# Tuning an antibody Fv against a Sphingomonas KTSC domain

The target is a KTSC domain-containing protein from Sphingomonas, and the sequence used may be just one domain of it. The site combines a partly hydrophobic helical patch with an adjoining loop that offers backbone hydrogen-bonding groups.

Target sequence: MRPKRLNSSIIDRVVFDDDAQTLLISFKQSGRYLYSGVPRAIYDALGKAASAGTYFNQCIKGQFPCRPERRRHRPGG

Starting Fv: VH: DVQLQESGPSLVKPSQTLSLTCSVTGDSISKFRYSWIRKFPGNRLEYMGYVFDKDDTNYNPSLKSRISITRDTSKNQYYLDLNSVTTEDTATYYCANIFRGYWGQGTLVTVSA VL: DIVLTQSPATLSVTPGNSVSLSCRASQSLIGLVHWYQQKSHESPRLLIKATNDRVSGIPSRFSGSGSGTDFTLSINSVETEDFGMYFCQQLNGGPYTFGGGTKLEIK

Predicted complex (target, then binder):
């Protein structure tokens, strides 16, 4: 699961975890959000869309469970 | 679980406004797009629109001049207003979270003089 | 609007046989086709989301496939409770249109 940068006015990059079926979206202006229950086909389509931002707004936003994801920090530390 | 229930009048006169309420329990309507769909006599389904927040509310273009979908997150309810109805608006109206597959039981609204 | 054309309009089948229901889109779609079953006097029941992702609790005899403009709902070994209407819906662009439906009935 490696970050993929997208050509988009609102999305910086995404990380898809196929085993967990999660899509982590890092937005340029509003932080990171973890989307759950996301089929791989949706991730693939987002990466191939002519406009990743339009695809997100049409096909992902408000349709999958999501939560804000803060920056990783050291456990226990 | 999540339960959705439509409420409102079953009979509306032509030229009036059809107003329906969807009450949602088991989930917060602020988290997902919530939709109105109607089923005409003859089994045709029409997607009417959704509400999510003030900047993400979407209407079927065929209804755009007559439709308003709004929400009240403190009551966990969302609403359909359809202006200037005709007999062609007679249908069963459903509220739904279409991606997660939660639908209300539907309410038949008849438009008749 | 994206138009979805379902075929056939009516499909008669003997229980135990397998069937495929077609949904064809007026333009290429990117991955979001839902399939529903609706029995008389009931709300639509979501079977398959996002083309091929079967909803929890839906029997494994239901499966979805397809890409581009051609999408299919398959039912292996149809059971008597499977008779009713089946609709496809696209969520690729607003309005999120439905197909006209296929009636699955006993032969």
């Amino acid at each position: 699961m490696r970050p993929k940068r997208l050509n988009s006015s609102i999305i910086d990059r995404v990380v898809f975890d196929d085993d967990a079926q999660t899509l982590l979206i890092s937005f340029k202006q509003s932080g990171r959000y973890l989307y759950s229950g996301v089929p791989r086909a949706i991730y693939d389509a987002l990466g191939k869309a002519a406009s990743a931002g339009t695809y997100f707004n049409q096909c992902i936003k408000g349709q999958f469970p999501c939560r804000p994801e803060r920056r990783r920090h050291r456990p226990g530390g | 679980d999540v339960q959705l229930q439509e409420s409102g009048p079953s009979l509306v006169k032509p030229s009036q406004t059809l107003s329906l309420t969807c009450s949602v329990t088991g989930d917060s309507i602020s988290k997902f797009r919530y939709s109105w769909i109607r089923k005409f006599p003859g089994n045709r389904l029409e997607y009417m629109g959704y509400v999510f927040d003030k900047d993400d509310t979407n209407y079927n273009p065929s209804l755009k001049s007559r439709i308003s979908i709004t929400r009240d997150t403190s009551k966990n309810q969302y609403y359909l207003d359809l202006n200037s109805v005709t007999t062609e608006d007679t249908a069963t109206y459903y509220c739904a979270n279409i991606f997660r597959g939660y639908w209300g039981q539907g309410t038949l609204v008849t438009v008749s003089a | 609007d994206i138009v979805l054309t379902q075929s056939p309009a009516t499909l008669s089948v003997t229980p135990g046989n397998s069937v495929s229901l077609s949904c064809r889109a007026s333009q290429s779609l990117i991955g979001l086709v839902h399939w529903y079953q609706q029995k008389s006097h009931e709300s639509p029941r979501l079977l398959i989301k996002a083309t091929n992702d079967r909803v929890s609790g839906i029997p494994s005899r239901f499966s979805g496939s397809g890409s581009g403009t051609d999408f299919t709902l398959s039912i292996n070994s149809v059971e008597t409770e499977d008779f009713g209407m089946y609709f496809c819906q696209q969520l690729n662009g607003g309005p999120y249109t439905f197909g006209g439906g296929t009636k699955l009935e006993i032969k």

All structures and binding changes here are computational predictions, not experimental observations. Numbering is sequential along each chain rather than following an antibody scheme. Binder residues are labelled VH or VL, and unlabelled residues belong to the target.

At the outset, VH faces mainly the loop from K61 to P65, while VL covers P39 and the helical residues I42, A45, Y55, Q58 and C59. Each step is built on, and compared with, the best design so far, called the reference.

## CDR-H1 and the loop around G62

Step 1 is VH R33->Y. The arginine hydrogen-bonds to the backbone of N57 and K61, lies against K61 and G62, and makes a backbone-to-backbone hydrogen bond with G62. The variant ranks far lower, and the starting design remains the reference. No reliable pose emerges, so the reason is an inference: a rigid ring probably cannot reach backbone carbonyls the way a long, flexible, positively charged side chain can.

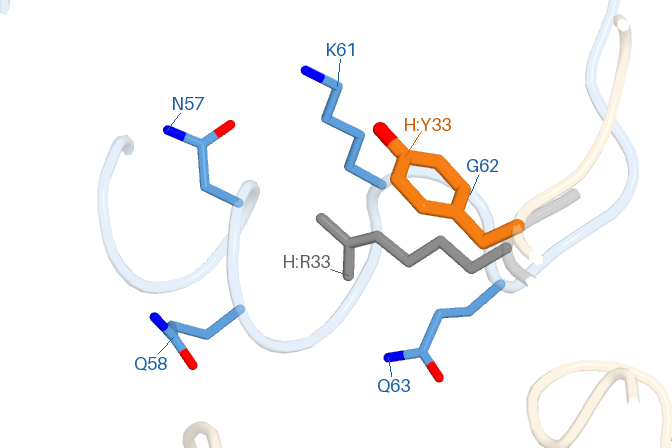
VH R33->Y, laid onto the earlier design's pose near target N57, Q58, K61, G62 and Q63, with the old side chain gray, the new one orange and target residues blue. In every panel, a dashed line is a polar contact in that particular model; some don't hold up in repeat predictions, and the text doesn't count them.

Step 2, VH F32->H, changes the ring that rests on F64 and P65. It is predicted to diminish binding and is dropped. Again the pose is too uncertain to read contacts from. Histidine is more polar than phenylalanine, which plausibly makes it a poorer partner for these nonpolar residues.

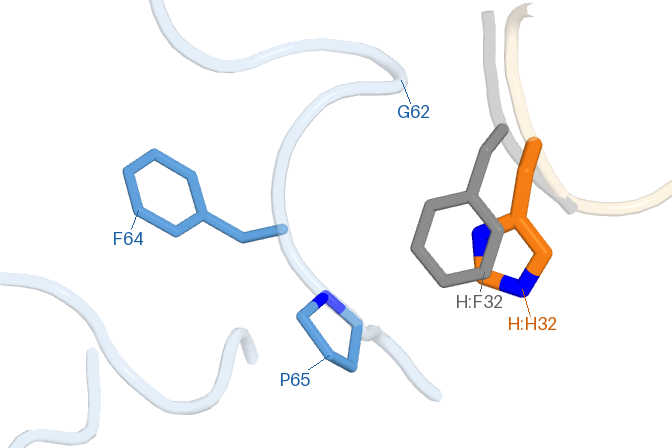
VH F32->H, laid onto the earlier design's pose beside target G62, F64 and P65.

## VL and the helical patch

In step 3 the mutation is VL L91->G, at a leucine that only grazes Q58, C59 and Q63. This design ranks higher and becomes the reference. The glycine's backbone hydrogen-bonds to Q58. Nearby, VL L32 trades C59 for A41, and VL I30 loses its backbone hydrogen bond to Y55. Removing a bulky side chain that contributed little contact may let CDR-L3 settle against the helix.

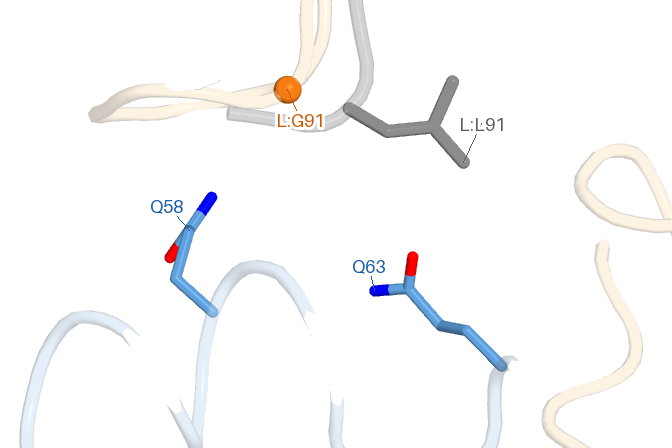
VL L91->G with target Q58 and Q63.

Step 4 combines VL L32->N/N92->E/G93->I. VL L32 sits against A41 and I42, VL N92 brushes Q58 and C59, and VL G93 is at the edge of Q58. The combination ranks lower, so the reference stands. VL N32 now meets C59 and VL E92 lies along Y55 and C59, while VL I93 still scarcely reaches Q58. VH F99 gains contact with F64, but VH R33 loses a hydrogen bond that it makes to the Q58 backbone in the reference. That loss could matter, though no single mutation can be blamed.

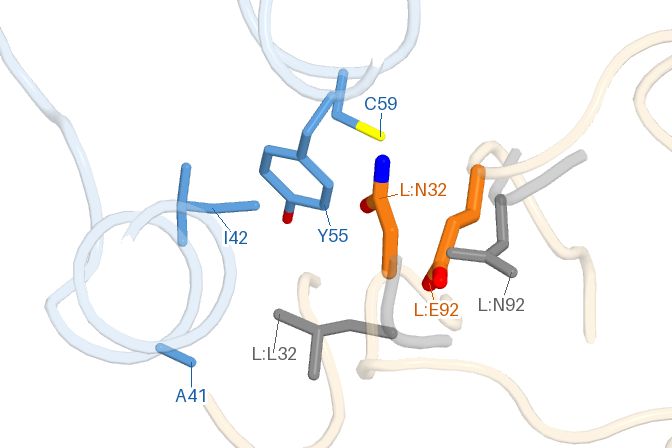
VL L32->N and N92->E with target A41, I42, Y55 and C59.

Step 5 takes VL N92->E alone, replacing the asparagine that lightly touches Q58 and C59. The prediction is diminished binding, and the mutation is set aside. VL E92 makes a backbone hydrogen bond to Q58, but VL L32 shifts from A41 to C59 and VL A50 loses I42. The new bond apparently does not make up for the lost hydrophobic contact.

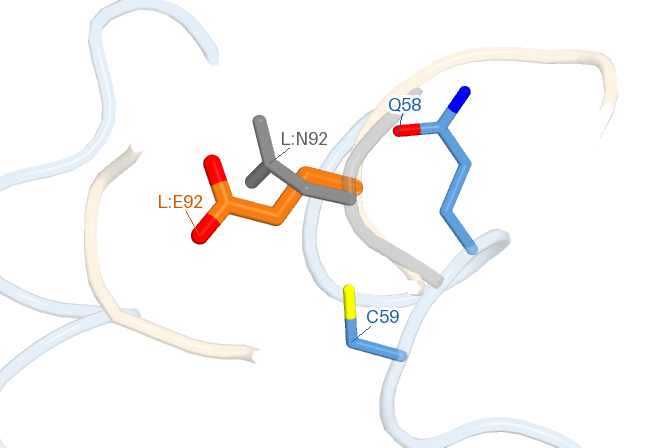
VL N92->E with target Q58 and C59.

Step 6 is VL G31->A/L32->N/N92->E. In the reference, VL G31 has only a glancing contact with Y55, VL L32 covers A41 and I42, and VL N92 skims Q58 and C59. Together the mutations are predicted to boost binding, and all three carry forward. VL A31 contacts A41, VL N32 hydrogen-bonds to Y55 and touches C59, and VL E92 lies against Y55 and C59. VL I30 exchanges Y55 for K48, and VH F99 picks up F64.

The comparison with step 4 is useful, since both contain VL L32->N/N92->E. Here the alanine seems to take over the A41 contact that the leucine gives up, leaving the asparagine to serve as a polar partner for Y55. However, this design also keeps VL G93, so the alanine's own contribution is not isolated.

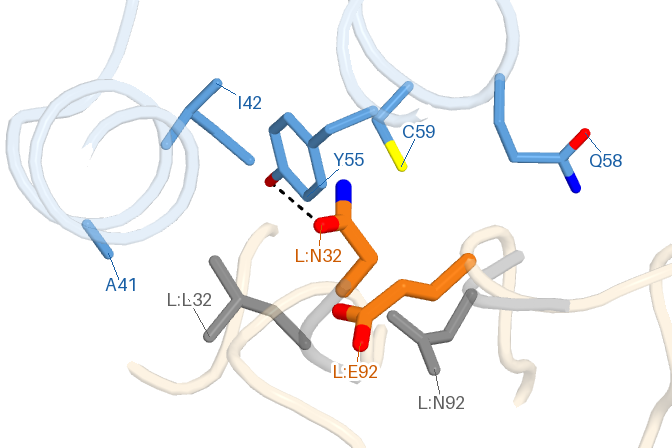
VL L32->N and N92->E with target A41, I42, Y55, Q58 and C59.

## CDR-H2, CDR-H3 and the light-chain contacts

Step 7 spans both chains, with VH F52->V/D53->S and VL I30->V. VH F52 leans on K61 and G62, VH D53 is just within reach of K61, and VL I30 covers A45, K48 and A49. The result ranks far lower and is discarded. Without a trustworthy pose, the cause stays open. Shrinking hydrophobic side chains on both sides of the interface may cost too much contact, and a negative charge near K61 disappears too.

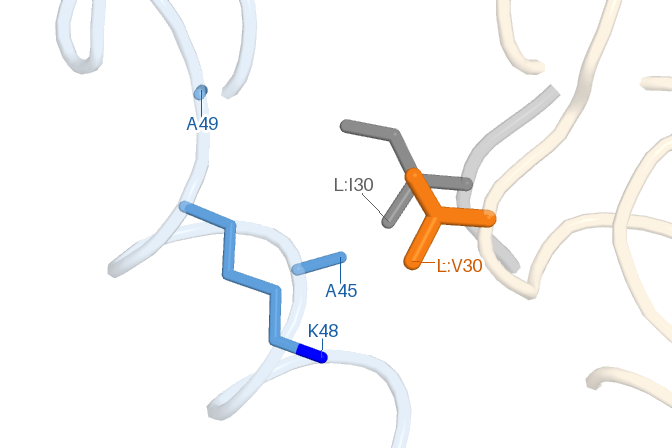
VL I30->V with target A45, K48 and A49.

Step 8 is VH R33->K/F99->L/R100->H. VH R33 bonds to the backbone of N57, Q58, K61 and G62, VH F99 rests against Q63 and F64, and VH R100 only brushes Q63. The ranking is essentially unchanged, and the reference is retained. VH K33 preserves those hydrogen bonds, consistent with a need for a long cationic donor. VH L99 keeps Q63 but loses F64, VH H100 hydrogen-bonds to the Q63 backbone, and VL Y96 gains contact with Q58. Gains and losses may be cancelling.

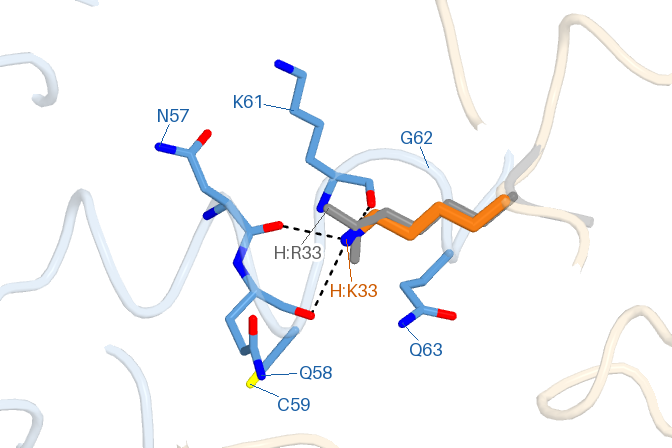
VH R33->K with target N57, Q58, C59, K61, G62 and Q63.

In step 9, VH R100->K alters the arginine on the fringe of Q63. It ranks lower and is not kept. The lysine makes only marginal contact, now with P65. Neither residue does much at the interface, so the contacts do not explain the drop.

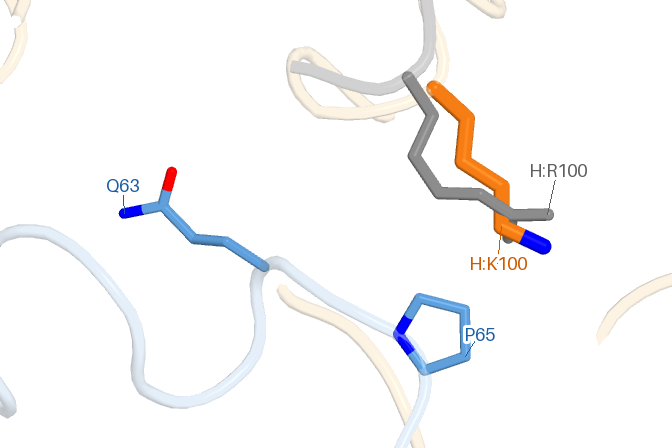
VH R100->K with target Q63 and P65.

Step 10 makes the swap VL I30->L, where the isoleucine lies across A45, K48 and A49. A boost in binding is predicted, and this becomes the reference. The leucine keeps A45 and A49 and reaches Y55 in place of K48. The two side chains are isomers, so shape is the likely explanation: branching farther from the backbone may fit the surface between the alanines and the tyrosine ring better.

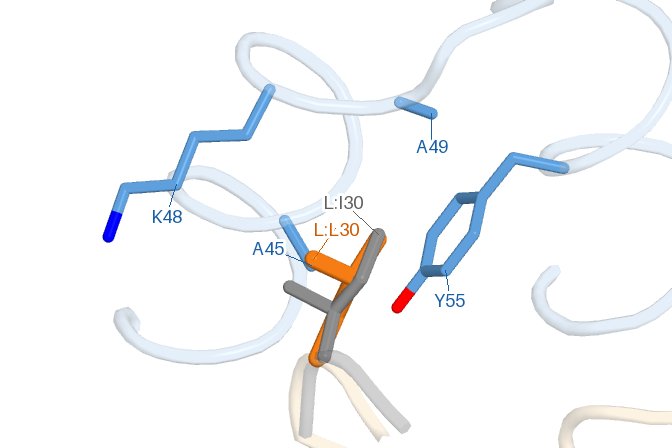
VL I30->L with target A45, K48, A49 and Y55.

Step 11 joins VH D56->Y/F99->V with VL Y96->L. Beforehand, VH D56 touches K61, VH F99 contacts Q63 and F64, and VL Y96 hydrogen-bonds to Q63. This variant ranks far below the reference and is dropped. VH V99 still meets Q63 and F64, but neither VH Y56 nor VL L96 holds a steady target contact. VH F32 loses Q63, VH R33 shifts its packing from K61 to Q63, and the hydrogen bond from VL N32 to Y55 disappears. Losing polar contacts at both Q63 and Y55 is a plausible cause, though the mutations cannot be separated.

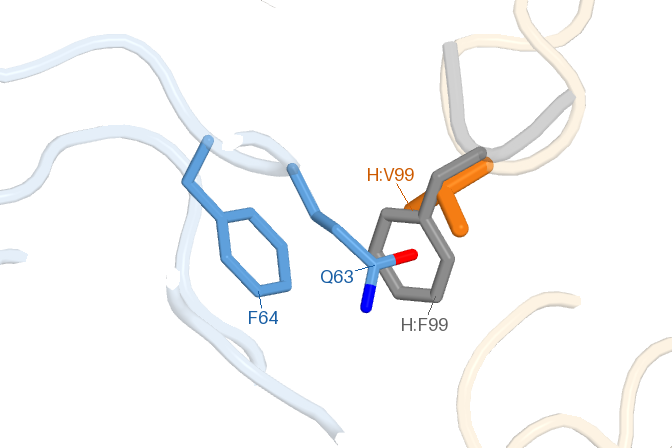
VH F99->V with target Q63 and F64.

## VH side chains along K61 to P65

Step 12, VH R33->G, removes the side chain that lies over K61 and G62 and bonds to the backbone of N57, Q58 and K61. Predicted binding is greatly diminished, and the reference stays. Only the backbone-to-backbone bond with G62 survives. As this is a single mutation, it is good evidence that the main-chain bond alone is insufficient, although glycine's flexibility may add to the cost.

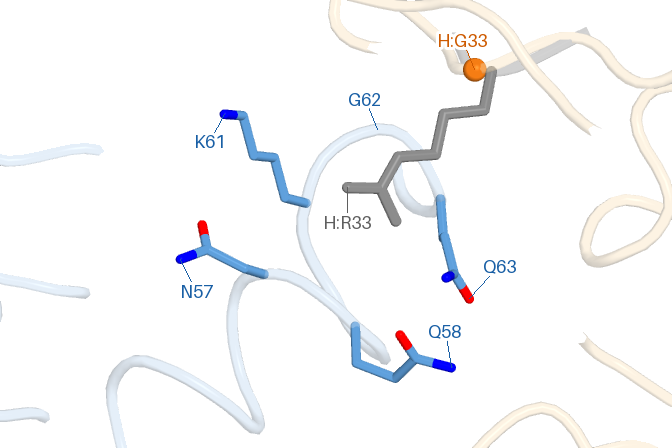
VH R33->G with target N57, Q58, K61, G62 and Q63.

Step 13 is VH F32->V, at a ring now touching Q63, F64 and P65. The two designs rank about level, so phenylalanine stays. Valine keeps F64 and P65, while VH R33 and VH F52 stop packing against K61. Read alongside the histidine in step 2, this suggests that being nonpolar matters more here than being aromatic.

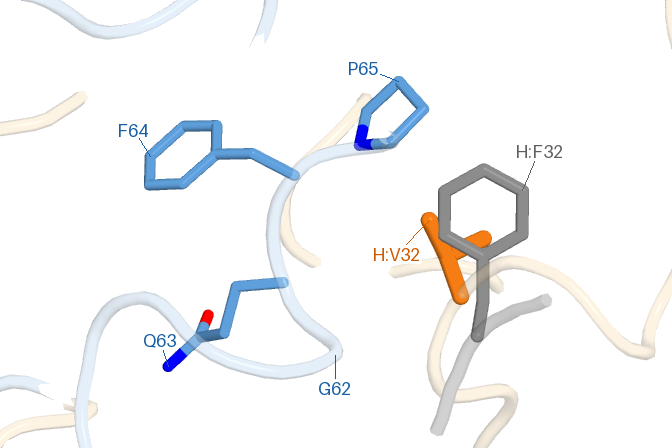
VH F32->V with target G62, Q63, F64 and P65.

Step 14 brings VH D56->V. The aspartate touches K61, with which it forms a salt bridge in the starting design. Predicted binding hardly changes, and the mutation is not adopted. Valine has no lasting target contact, and VH R33 shifts its packing from K61 to Q63. The aspartate therefore looks dispensable, and its loss alone is unlikely to explain step 11.

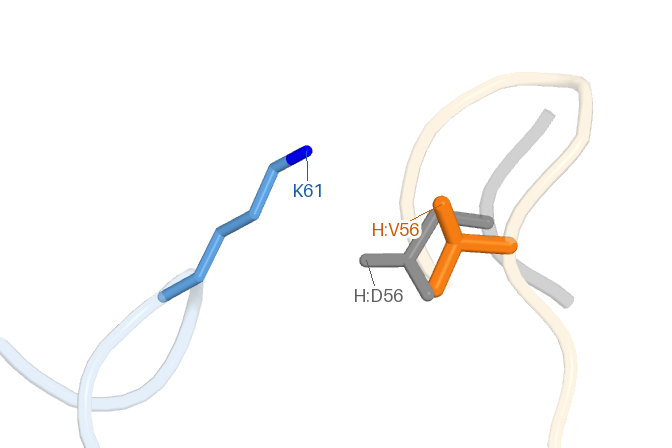
VH D56->V with target K61.

For step 15, VH F99->Y adds a hydroxyl to the ring against Q63 and F64. It ranks about the same, leaving the reference in place. Tyrosine keeps F64 but not Q63, and its hydroxyl makes no new hydrogen bond to the target, so the extra polarity seems tolerated without being useful.

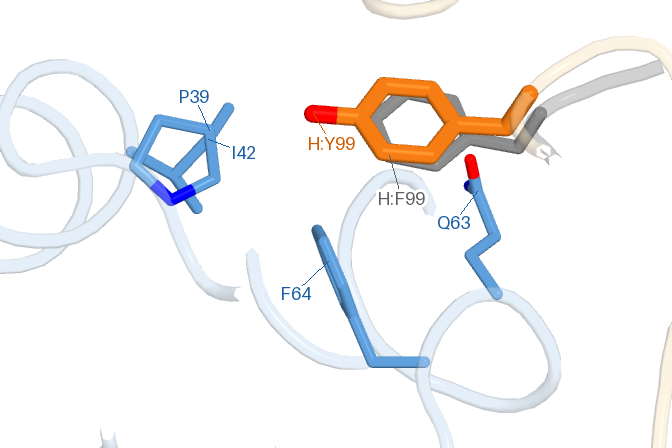
VH F99->Y with target P39, I42, Q63 and F64.

Step 16 is VH R33->V/F99->R/R100->K. VH R33 bonds to the backbone of N57, Q58, K61 and G62, VH F99 sits against Q63 and F64, and VH R100 grazes Q63. The set is predicted to diminish binding sharply and is rejected. VH V33 retains only its contact and backbone bond with G62. VH R99 hydrogen-bonds to Q63 but gives up F64, VH K100 has no stable contact, and VH F32 loses Q63. A new salt bridge from VH D53 to K61 and a contact between VL L30 and K48 do not compensate. The result fits steps 1, 9 and 12, though blame cannot be apportioned.

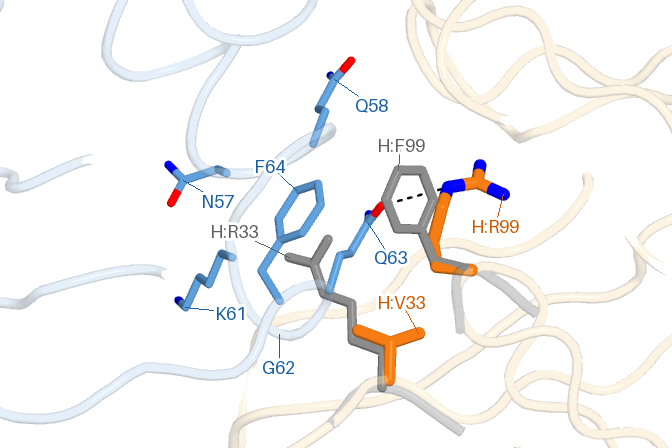
VH R33->V and F99->R with target N57, Q58, K61, G62, Q63 and F64.

## The whole interface

The best design is the one from step 10, carrying VL I30->L/G31->A/L32->N/L91->G/N92->E with VH unchanged. It ranks far higher than the start, and its predicted interface is moderately confident.

Final Fv: VH: DVQLQESGPSLVKPSQTLSLTCSVTGDSISKFRYSWIRKFPGNRLEYMGYVFDKDDTNYNPSLKSRISITRDTSKNQYYLDLNSVTTEDTATYYCANIFRGYWGQGTLVTVSA VL: DIVLTQSPATLSVTPGNSVSLSCRASQSLLANVHWYQQKSHESPRLLIKATNDRVSGIPSRFSGSGSGTDFTLSINSVETEDFGMYFCQQGEGGPYTFGGGTKLEIK

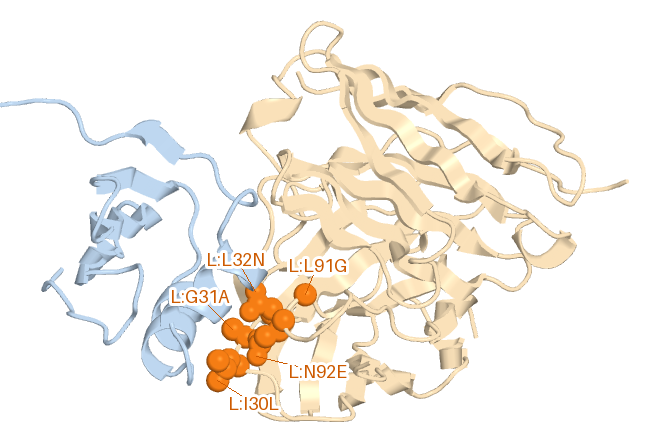
The final complex, with the target pale blue, the binder pale orange and side chains that differ from the start shown as orange spheres.

At the target's loop, the predictions favor a long, positively charged donor at VH 33 that reaches the backbone of N57, Q58 and K61. Arginine does this, and lysine appears to as well, though it is tried only in combination. They also favor nonpolar contact with F64 and P65, through phenylalanine or valine at VH 32 and an aromatic ring at VH 99. VH F52 against K61 and G62 and VL Y96 bonding to Q63 are sensible to keep, although neither is tested alone. VH 56 is more forgiving.

On the helical patch, the predictions favor leucine at VL 30 against A45, A49 and Y55, and glycine at VL 91 near Q58. VL A31, N32 and E92 are favored as a set, giving a small nonpolar contact at A41, a hydrogen bond to Y55 and coverage of C59.

They disfavor short or aromatic residues at VH 33, histidine at VH 32, lysine at VH 100, and VL N92->E without its accompanying CDR-L1 mutations.